The target is an HTH merR-type domain-containing protein from unclassified Chloroflexota.

Target sequence: MTQPVEPGHGSSPSQTILGKYTMSVTVTMTGVYAHRIRRFEQFGLLSPCRSKAGQRLYSDPEVEMIKEIARLEKEGANLAGIKLILAMRRGERE

Starting nanobody binder, numbered sequentially along the chain: EVQLVESGGGLVQPGGSLRLSCAASGFTFSSYDMSWVRQAPGKGLEWVSYISDNGSETNYADSVKGRFTISRDNSKNTLYLQMNSLRAEDTASYYCARLPDSPGGRAVWGQGTLVTVSS

Computed backbone of the complex, before any changes:
Amino acid sequence: MTQPVEPGHGSSPSQTILGKYTMSVTVTMTGVYAHRIRRFEQFGLLSPCRSKAGQRLYSDPEVEMIKEIARLEKEGANLAGIKLILAMRRGERE
Amino acid sequence: EVQLVESGGGLVQPGGSLRLSCAASGFTFSSYDMSWVRQAPGKGLEWVSYISDNGSETNYADSVKGRFTISRDNSKNTLYLQMNSLRAEDTASYYCARLPDSPGGRAVWGQGTLVTVSS
Repeated sequence: MTQPVEPGHGSSPSQTILGKYTMSVTVTMTGVYAHRIRRFEQFGLLSPCRSKAGQRLYSDPEVEMIKEIARLEKEGANLAGIKLILAMRRGERE
Repeated sequence: EVQLVESGGGLVQPGGSLRLSCAASGFTFSSYDMSWVRQAPGKGLEWVSYISDNGSETNYADSVKGRFTISRDNSKNTLYLQMNSLRAEDTASYYCARLPDSPGGRAVWGQGTLVTVSS
């Protein structure tokens, strides 16, 4: 029916991240149900690429992020707290 | 300038209590959800607790539920963490953090205050 989106290459390292995996493959790889992954995206924790047909394509880093978000939820953090932790890991304090 | 300044850390014996405070300035404190985050020596960041902007919603990491209580006083621009029944594993630097208010926004956090639980 639809074909995967061509990866975006030829720019800075941050723009070489390749969307590889559909939602169904990502569920299998992470063990996290699709509705939870969609909730992570809705909350701004994920921003997957889209195929030409509009299907979500997840990158290797996003698969690892999904696993980490799920782990933090199991430890009792809500999504707001998870967003905070991830933001702090990206930035310097002051 | 946006500032968060934590205080109240120190040395305490197991089973003891401490109350941490966080003074906020340079922004409308009452408009932001807040959290406490900690980092044990040589370890990664661990989320501890969350409180909504008006204080109506709180949430805690499983490791601290029943022992720690987050609160805020919006009239004093101050966030609190009451820590009871302290254990050696609670030893960490504790950071007061303002949650981002937009997608991709940055968190703001202070310098931290050290809590050491040791006999």

All structures and outcomes here are model predictions, and none has been checked by experiment.

## Round 1: R106P

Weaker or stronger: the binder with R106P in CDR3?

Prediction: Neither. The starting binder is the first parent sequence, and it cannot be placed reliably on the target. Proline removes a positive charge and restricts the loop, but makes no consistent contact. The change is not kept.

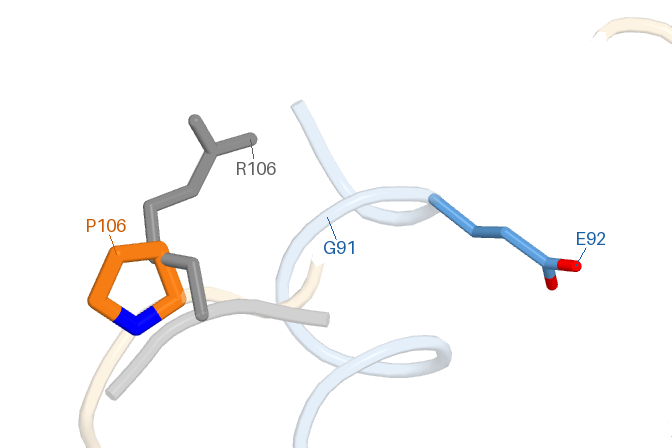
R106P near target Gly91 and Glu92, with the old side chain in gray, the new one in orange and target residues in blue. Only one of the repeated predictions is pictured each time, with dashes for its possible hydrogen bonds; the description keeps to bonds found in a majority of the models.

## Round 2: S35I

Does S35I in CDR1 strengthen binding to the target?

Prediction: No, binding gets weaker. A small polar side chain becomes a branched hydrophobic one. Neither version settles into a dependable pose, so contacts cannot explain the loss. Ser35 stays.

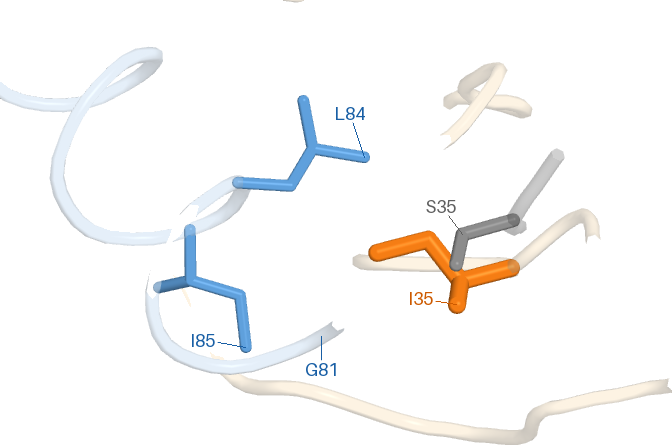
S35I with target Gly81, Leu84 and Ile85.

## Round 3: R106K

Does the variant with R106K in CDR3 gain or lose affinity relative to the parent sequence?

Prediction: Neither; affinity is about the same. Lysine preserves the positive charge but only grazes the target's Glu94. The parent sequence keeps Arg106.

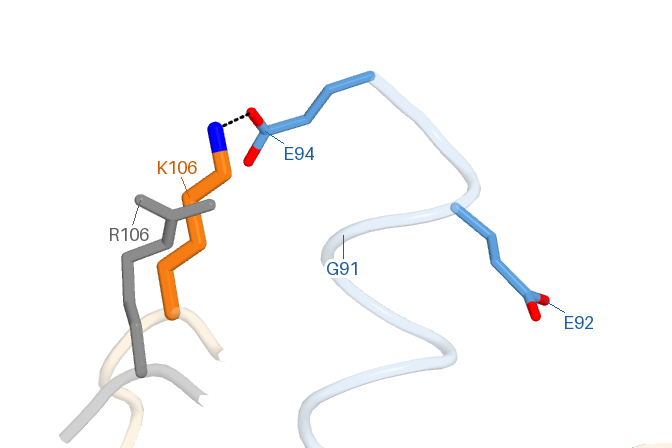
R106K with target Gly91, Glu92 and Glu94.

## Round 4: V108L

Is the binder weaker or stronger with V108L in CDR3?

Prediction: Neither. One hydrophobic side chain replaces another, and the binder's placement remains uncertain. Val108 is retained.

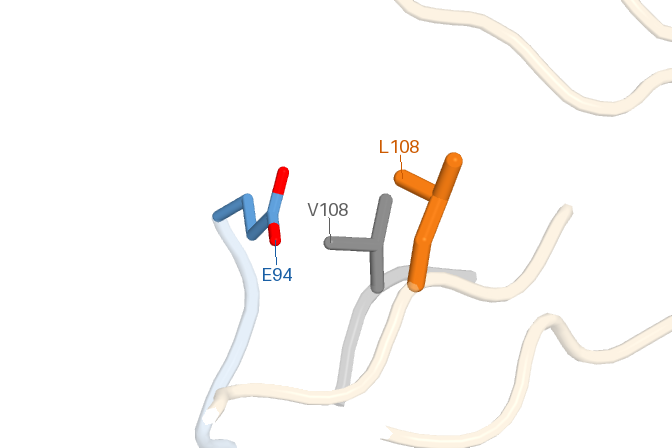
V108L with target Glu94.

## Round 5: A107I

Does A107I in CDR3 make the binder hold the target more tightly?

Prediction: No, binding weakens. Isoleucine adds hydrophobic bulk, but there is no trustworthy pose before or after to show why it hurts. Ala107 stays.

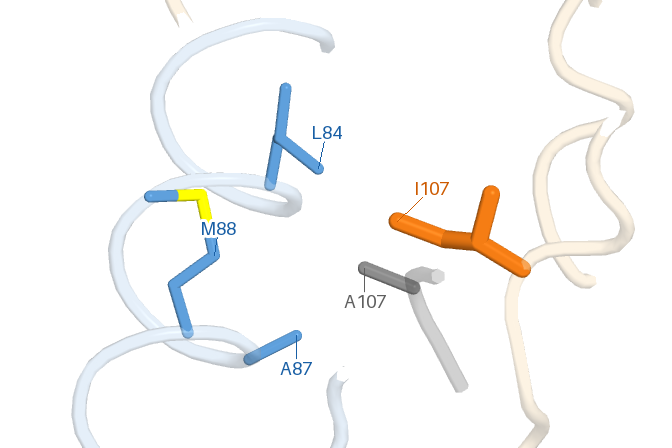
A107I with target Leu84, Ala87 and Met88.

## Round 6: L99N

Is affinity gained or lost with L99N in CDR3?

Prediction: It is gained. With Leu99 the binder has no settled position, whereas Asn99 forms a hydrogen bond to the backbone of Ala80, in a target helix. Leucine's side chain cannot make such a bond, and the short amide may help fix the loop in place. L99N enters the parent sequence.

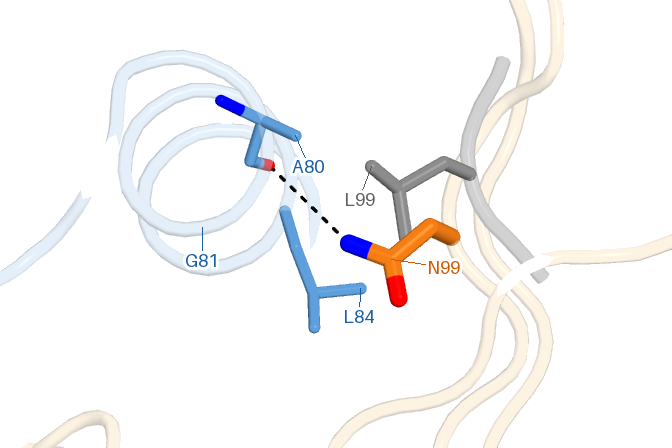
L99N with target Ala80, Gly81 and Leu84.

## Round 7: G104P

Weaker or stronger: the binder with G104P in CDR3?

Prediction: Stronger. Gly104 only brushes the target's Lys83, and Pro104 has no lasting contact at all. Nearby, however, the binder's Asp101 gains a salt bridge with Lys83. Proline allows far fewer backbone shapes than glycine, so it may hold the loop in a form that presents Asp101 to its partner. G104P is carried forward.

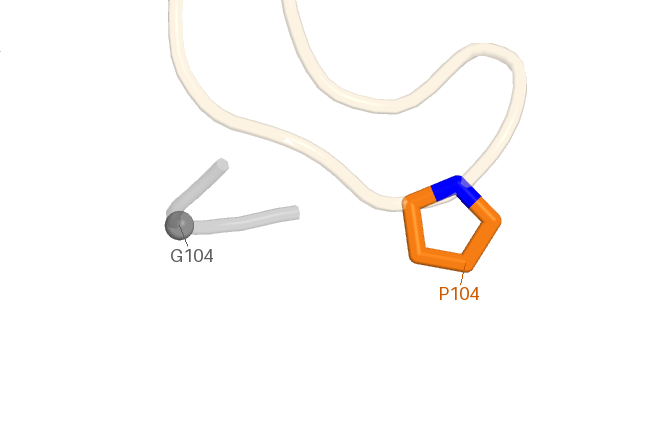
G104P, with the old binder overlaid on the new pose and no target residue close enough to be drawn.

## Round 8: N99D

Does N99D in CDR3 strengthen binding?

Prediction: No, binding gets much weaker. Asn99 bonds to the backbone of the target's Ala80, but with Asp99 the whole pose becomes unreliable. Aspartate is nearly the same shape, yet it is negatively charged and lacks the amide's hydrogen bond donor. It would probably be a poor partner for a backbone carbonyl. Asn99 stays.

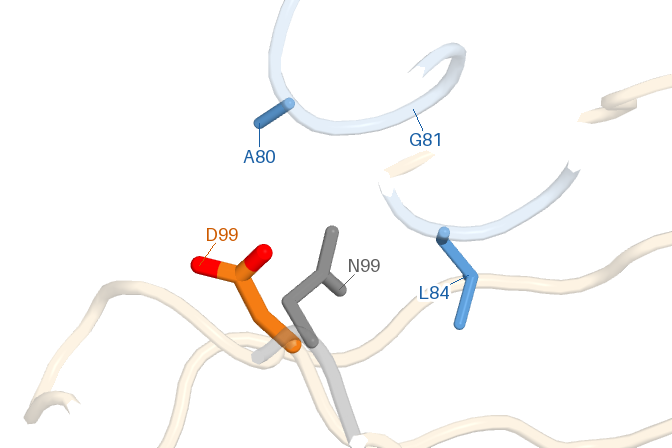
N99D with target Ala80, Gly81 and Leu84.

## Round 9: D101W

Does the binder gain or lose affinity with D101W in CDR3?

Prediction: It loses a great deal. Asp101 pairs with the target's Lys83, while the tryptophan variant finds no convincing position on the target. Losing the charge pair is a likely cause, though the large ring may also be hard to fit. Asp101 is retained.

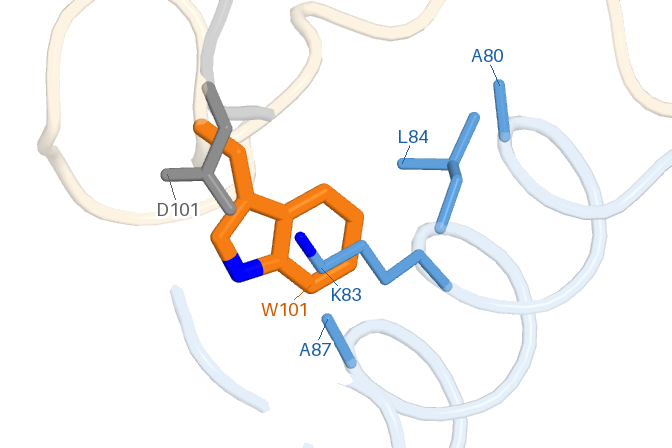
D101W with target Ala80, Lys83, Leu84 and Ala87.

## Round 10: N99R

Weaker or stronger: the binder with N99R in CDR3?

Prediction: Much weaker. The hydrogen bond to the target's Ala80 gives way to a glancing contact with Leu84, and the binder's Pro100 no longer rests against Lys83. Arginine can donate hydrogen bonds, but is probably too long for this spot. Taken with leucine and aspartate, it suggests that the position needs a short, neutral donor. Asn99 stays.

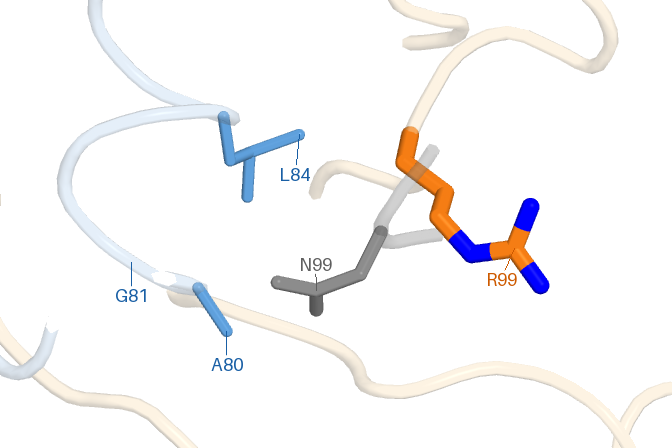
N99R with target Ala80, Gly81 and Leu84.

## Round 11: P100Y

Does P100Y in CDR3 improve binding?

Prediction: No, binding gets weaker. Pro100 lies against the target's Lys83 and Leu84. Tyrosine keeps Lys83 and reaches Ala87, but gives up Leu84, and the salt bridge from the binder's Asp101 to Lys83 disappears. A larger side chain on a freer backbone may shift its neighbor out of position. The change is dropped.

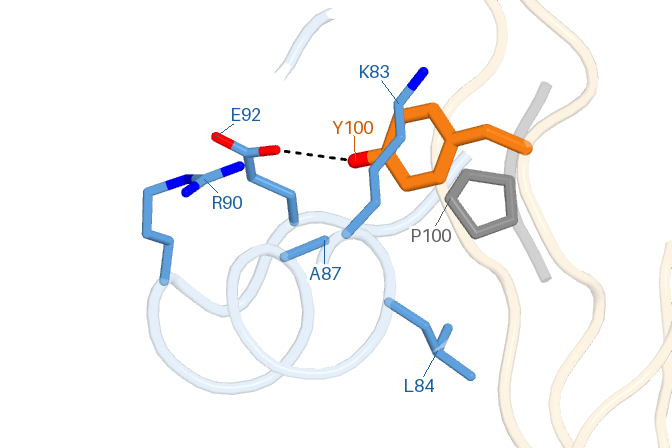
P100Y with target Lys83, Leu84, Ala87, Arg90 and Glu92.

## Round 12: S35Y

Is affinity gained or lost with S35Y in CDR1?

Prediction: It is lost. Ser35 just skims the target's Leu84, whereas tyrosine presses against Gly81 and Leu84. The binder's Asn59 also gains a hydrogen bond to the backbone of target Gly76, and its Ala107 meets Leu84. However, the Asn99 bond to Ala80 and the Asp101 salt bridge to Lys83 both break. The new contacts apparently cannot make up for those CDR3 anchors, and Ser35 stays.

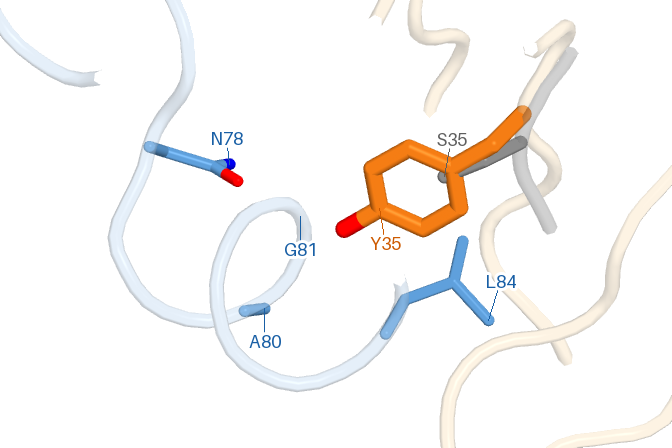
S35Y with target Asn78, Ala80, Gly81 and Leu84.

## Round 13: Y50F

Is the binder weaker or stronger with Y50F in CDR2?

Prediction: Stronger. Both rings sit against the target's Ala80, so the contacts do not explain the gain. One possibility is that tyrosine's hydroxyl is costly to bury beside alanine's methyl group, and phenylalanine avoids that cost. Y50F joins the parent sequence.

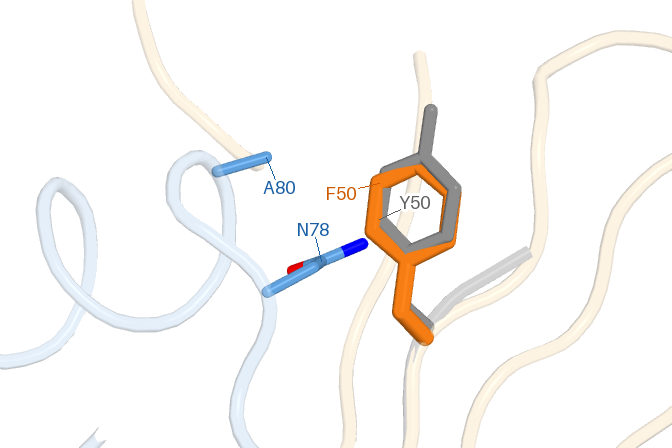
Y50F with target Asn78 and Ala80.

## Round 14: S35Y

With Phe50 in place, does S35Y in CDR1 strengthen binding?

Prediction: No, binding gets much weaker. In place of serine's faint contact with target Leu84, tyrosine lies against Gly81 and Leu84 and hydrogen bonds to Asn78 and the Gly81 backbone. The binder's Leu45 gains a backbone hydrogen bond to target Arg89, and its Arg106 settles against Glu94.

Meanwhile, the binder's Val37, Trp47 and Phe50 lose their contacts with target Leu84, Gly81 and Ala80, respectively. The large ring seems to wedge that hydrophobic face away from the helix, showing how a residue can gain contacts at its neighbors' expense. Ser35 is retained.

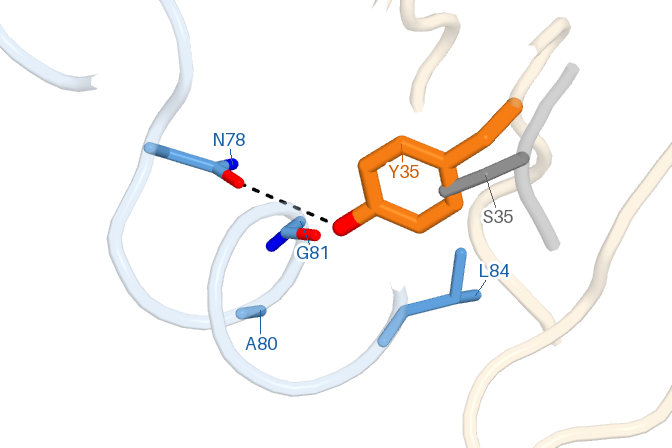
S35Y with target Asn78, Ala80, Gly81 and Leu84.

## Round 15: P100V

Does the variant with P100V in CDR3 gain or lose affinity?

Prediction: It loses affinity. Valine keeps proline's contact with target Lys83 but misses Leu84, and the binder's Tyr95 parts from target Met88. Valine is close to proline in size, so bulk alone is an unlikely cause. Like tyrosine, it lacks the backbone-locking ring that may seat this position against Leu84. Pro100 stays.

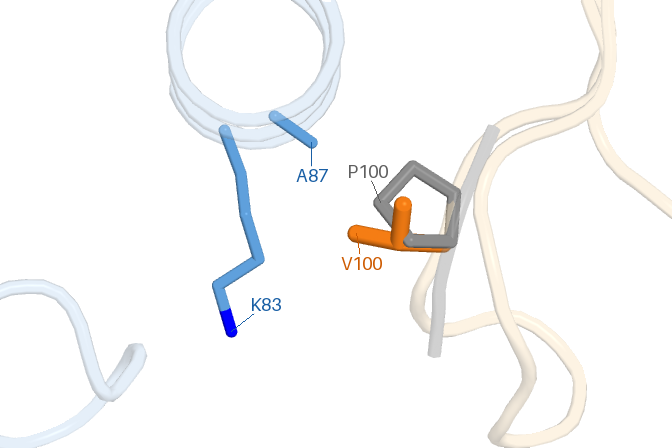
P100V with target Lys83 and Ala87, the old binder overlaid on the new pose.

## Round 16: R106P

Weaker or stronger: the current parent sequence with R106P in CDR3?

Prediction: Neither. Arg106 has only a marginal contact with the target's Glu92. Proline rests against Glu94 instead, and the binder's Phe50 picks up target Asn78. These contacts bring no clear benefit, and the change is not kept.

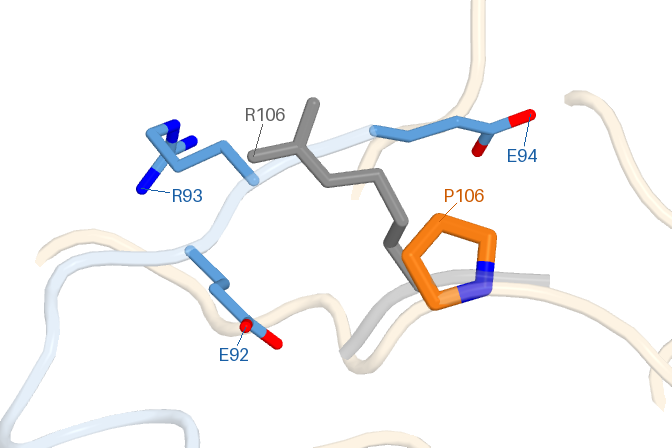
R106P with target Glu92, Arg93 and Glu94.

## Round 17: R106K

Does R106K in CDR3 strengthen binding of the current parent sequence?

Prediction: Yes, it strengthens binding. Where arginine skims target Glu92, lysine lies along Arg93 and Glu94, and the binder's Ala107 gains a backbone-to-backbone hydrogen bond with Glu94. Lysine forms no salt bridge, so its slimmer tip may simply let the target's tail draw closer. The same change makes little difference in round 3, perhaps because it helps only once the rest of the binder is seated. R106K is kept.

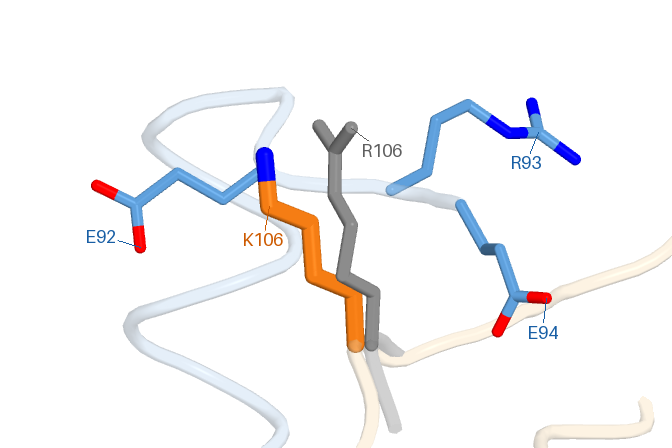
R106K with target Glu92, Arg93 and Glu94.

## What the target wants

The best design combines Y50F, L99N, G104P and R106K. It is predicted to bind far better than the starting nanobody, though its modelled interface is only moderately certain.

Final sequence: EVQLVESGGGLVQPGGSLRLSCAASGFTFSSYDMSWVRQAPGKGLEWVSFISDNGSETNYADSVKGRFTISRDNSKNTLYLQMNSLRAEDTASYYCARNPDSPPGKAVWGQGTLVTVSS

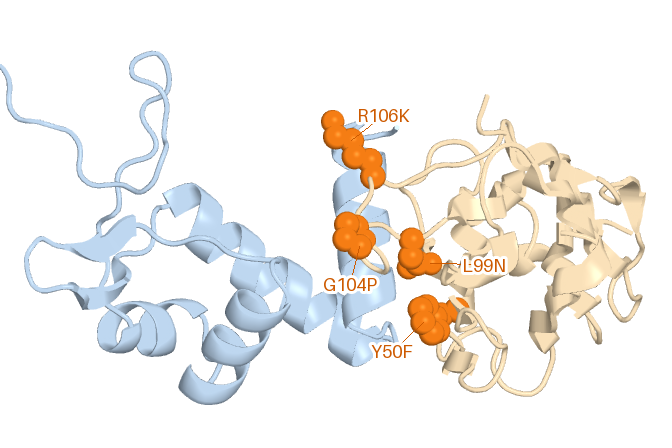
The whole final complex, with the target in pale blue, the binder in pale orange and side chains that differ from the start as orange spheres.

The predictions favor a hydrophobic face against the target helix from Ala80 to Arg89. The binder's Val37 covers Leu84, Ile85 and Met88, its Leu45 meets Met88 and Arg89, and its Trp47 spans Gly81, Ile85 and the preceding loop. These framework positions are never varied, so their role is read from the model alone. Beside them, phenylalanine is preferred to tyrosine at binder position 50, against target Ala80.

In CDR3, the predictions favor a short, neutral amide at 99 for the Ala80 backbone, proline at 100 against Lys83 and Leu84, and an acidic side chain at 101 to pair with Lys83. Proline at 104 appears to support this arrangement indirectly.

At one edge of the modelled interface, the binder's Asn59 and Asp62 hydrogen bond to target Asn78 and Glu75, respectively. At the other, the target's tail is held by the binder's Trp109, the Ala107 backbone, a salt bridge from Arg98 to Glu94, and position 106, where lysine is favored once the other changes are in place.

The predictions argue against bulk at binder position 35, isoleucine at 107, a charged side chain at 99, tyrosine or valine at 100, and tryptophan at 101. Above all, they disfavor new contacts that cost the binder its hydrophobic fit to the helix or its polar links to Ala80 and Lys83.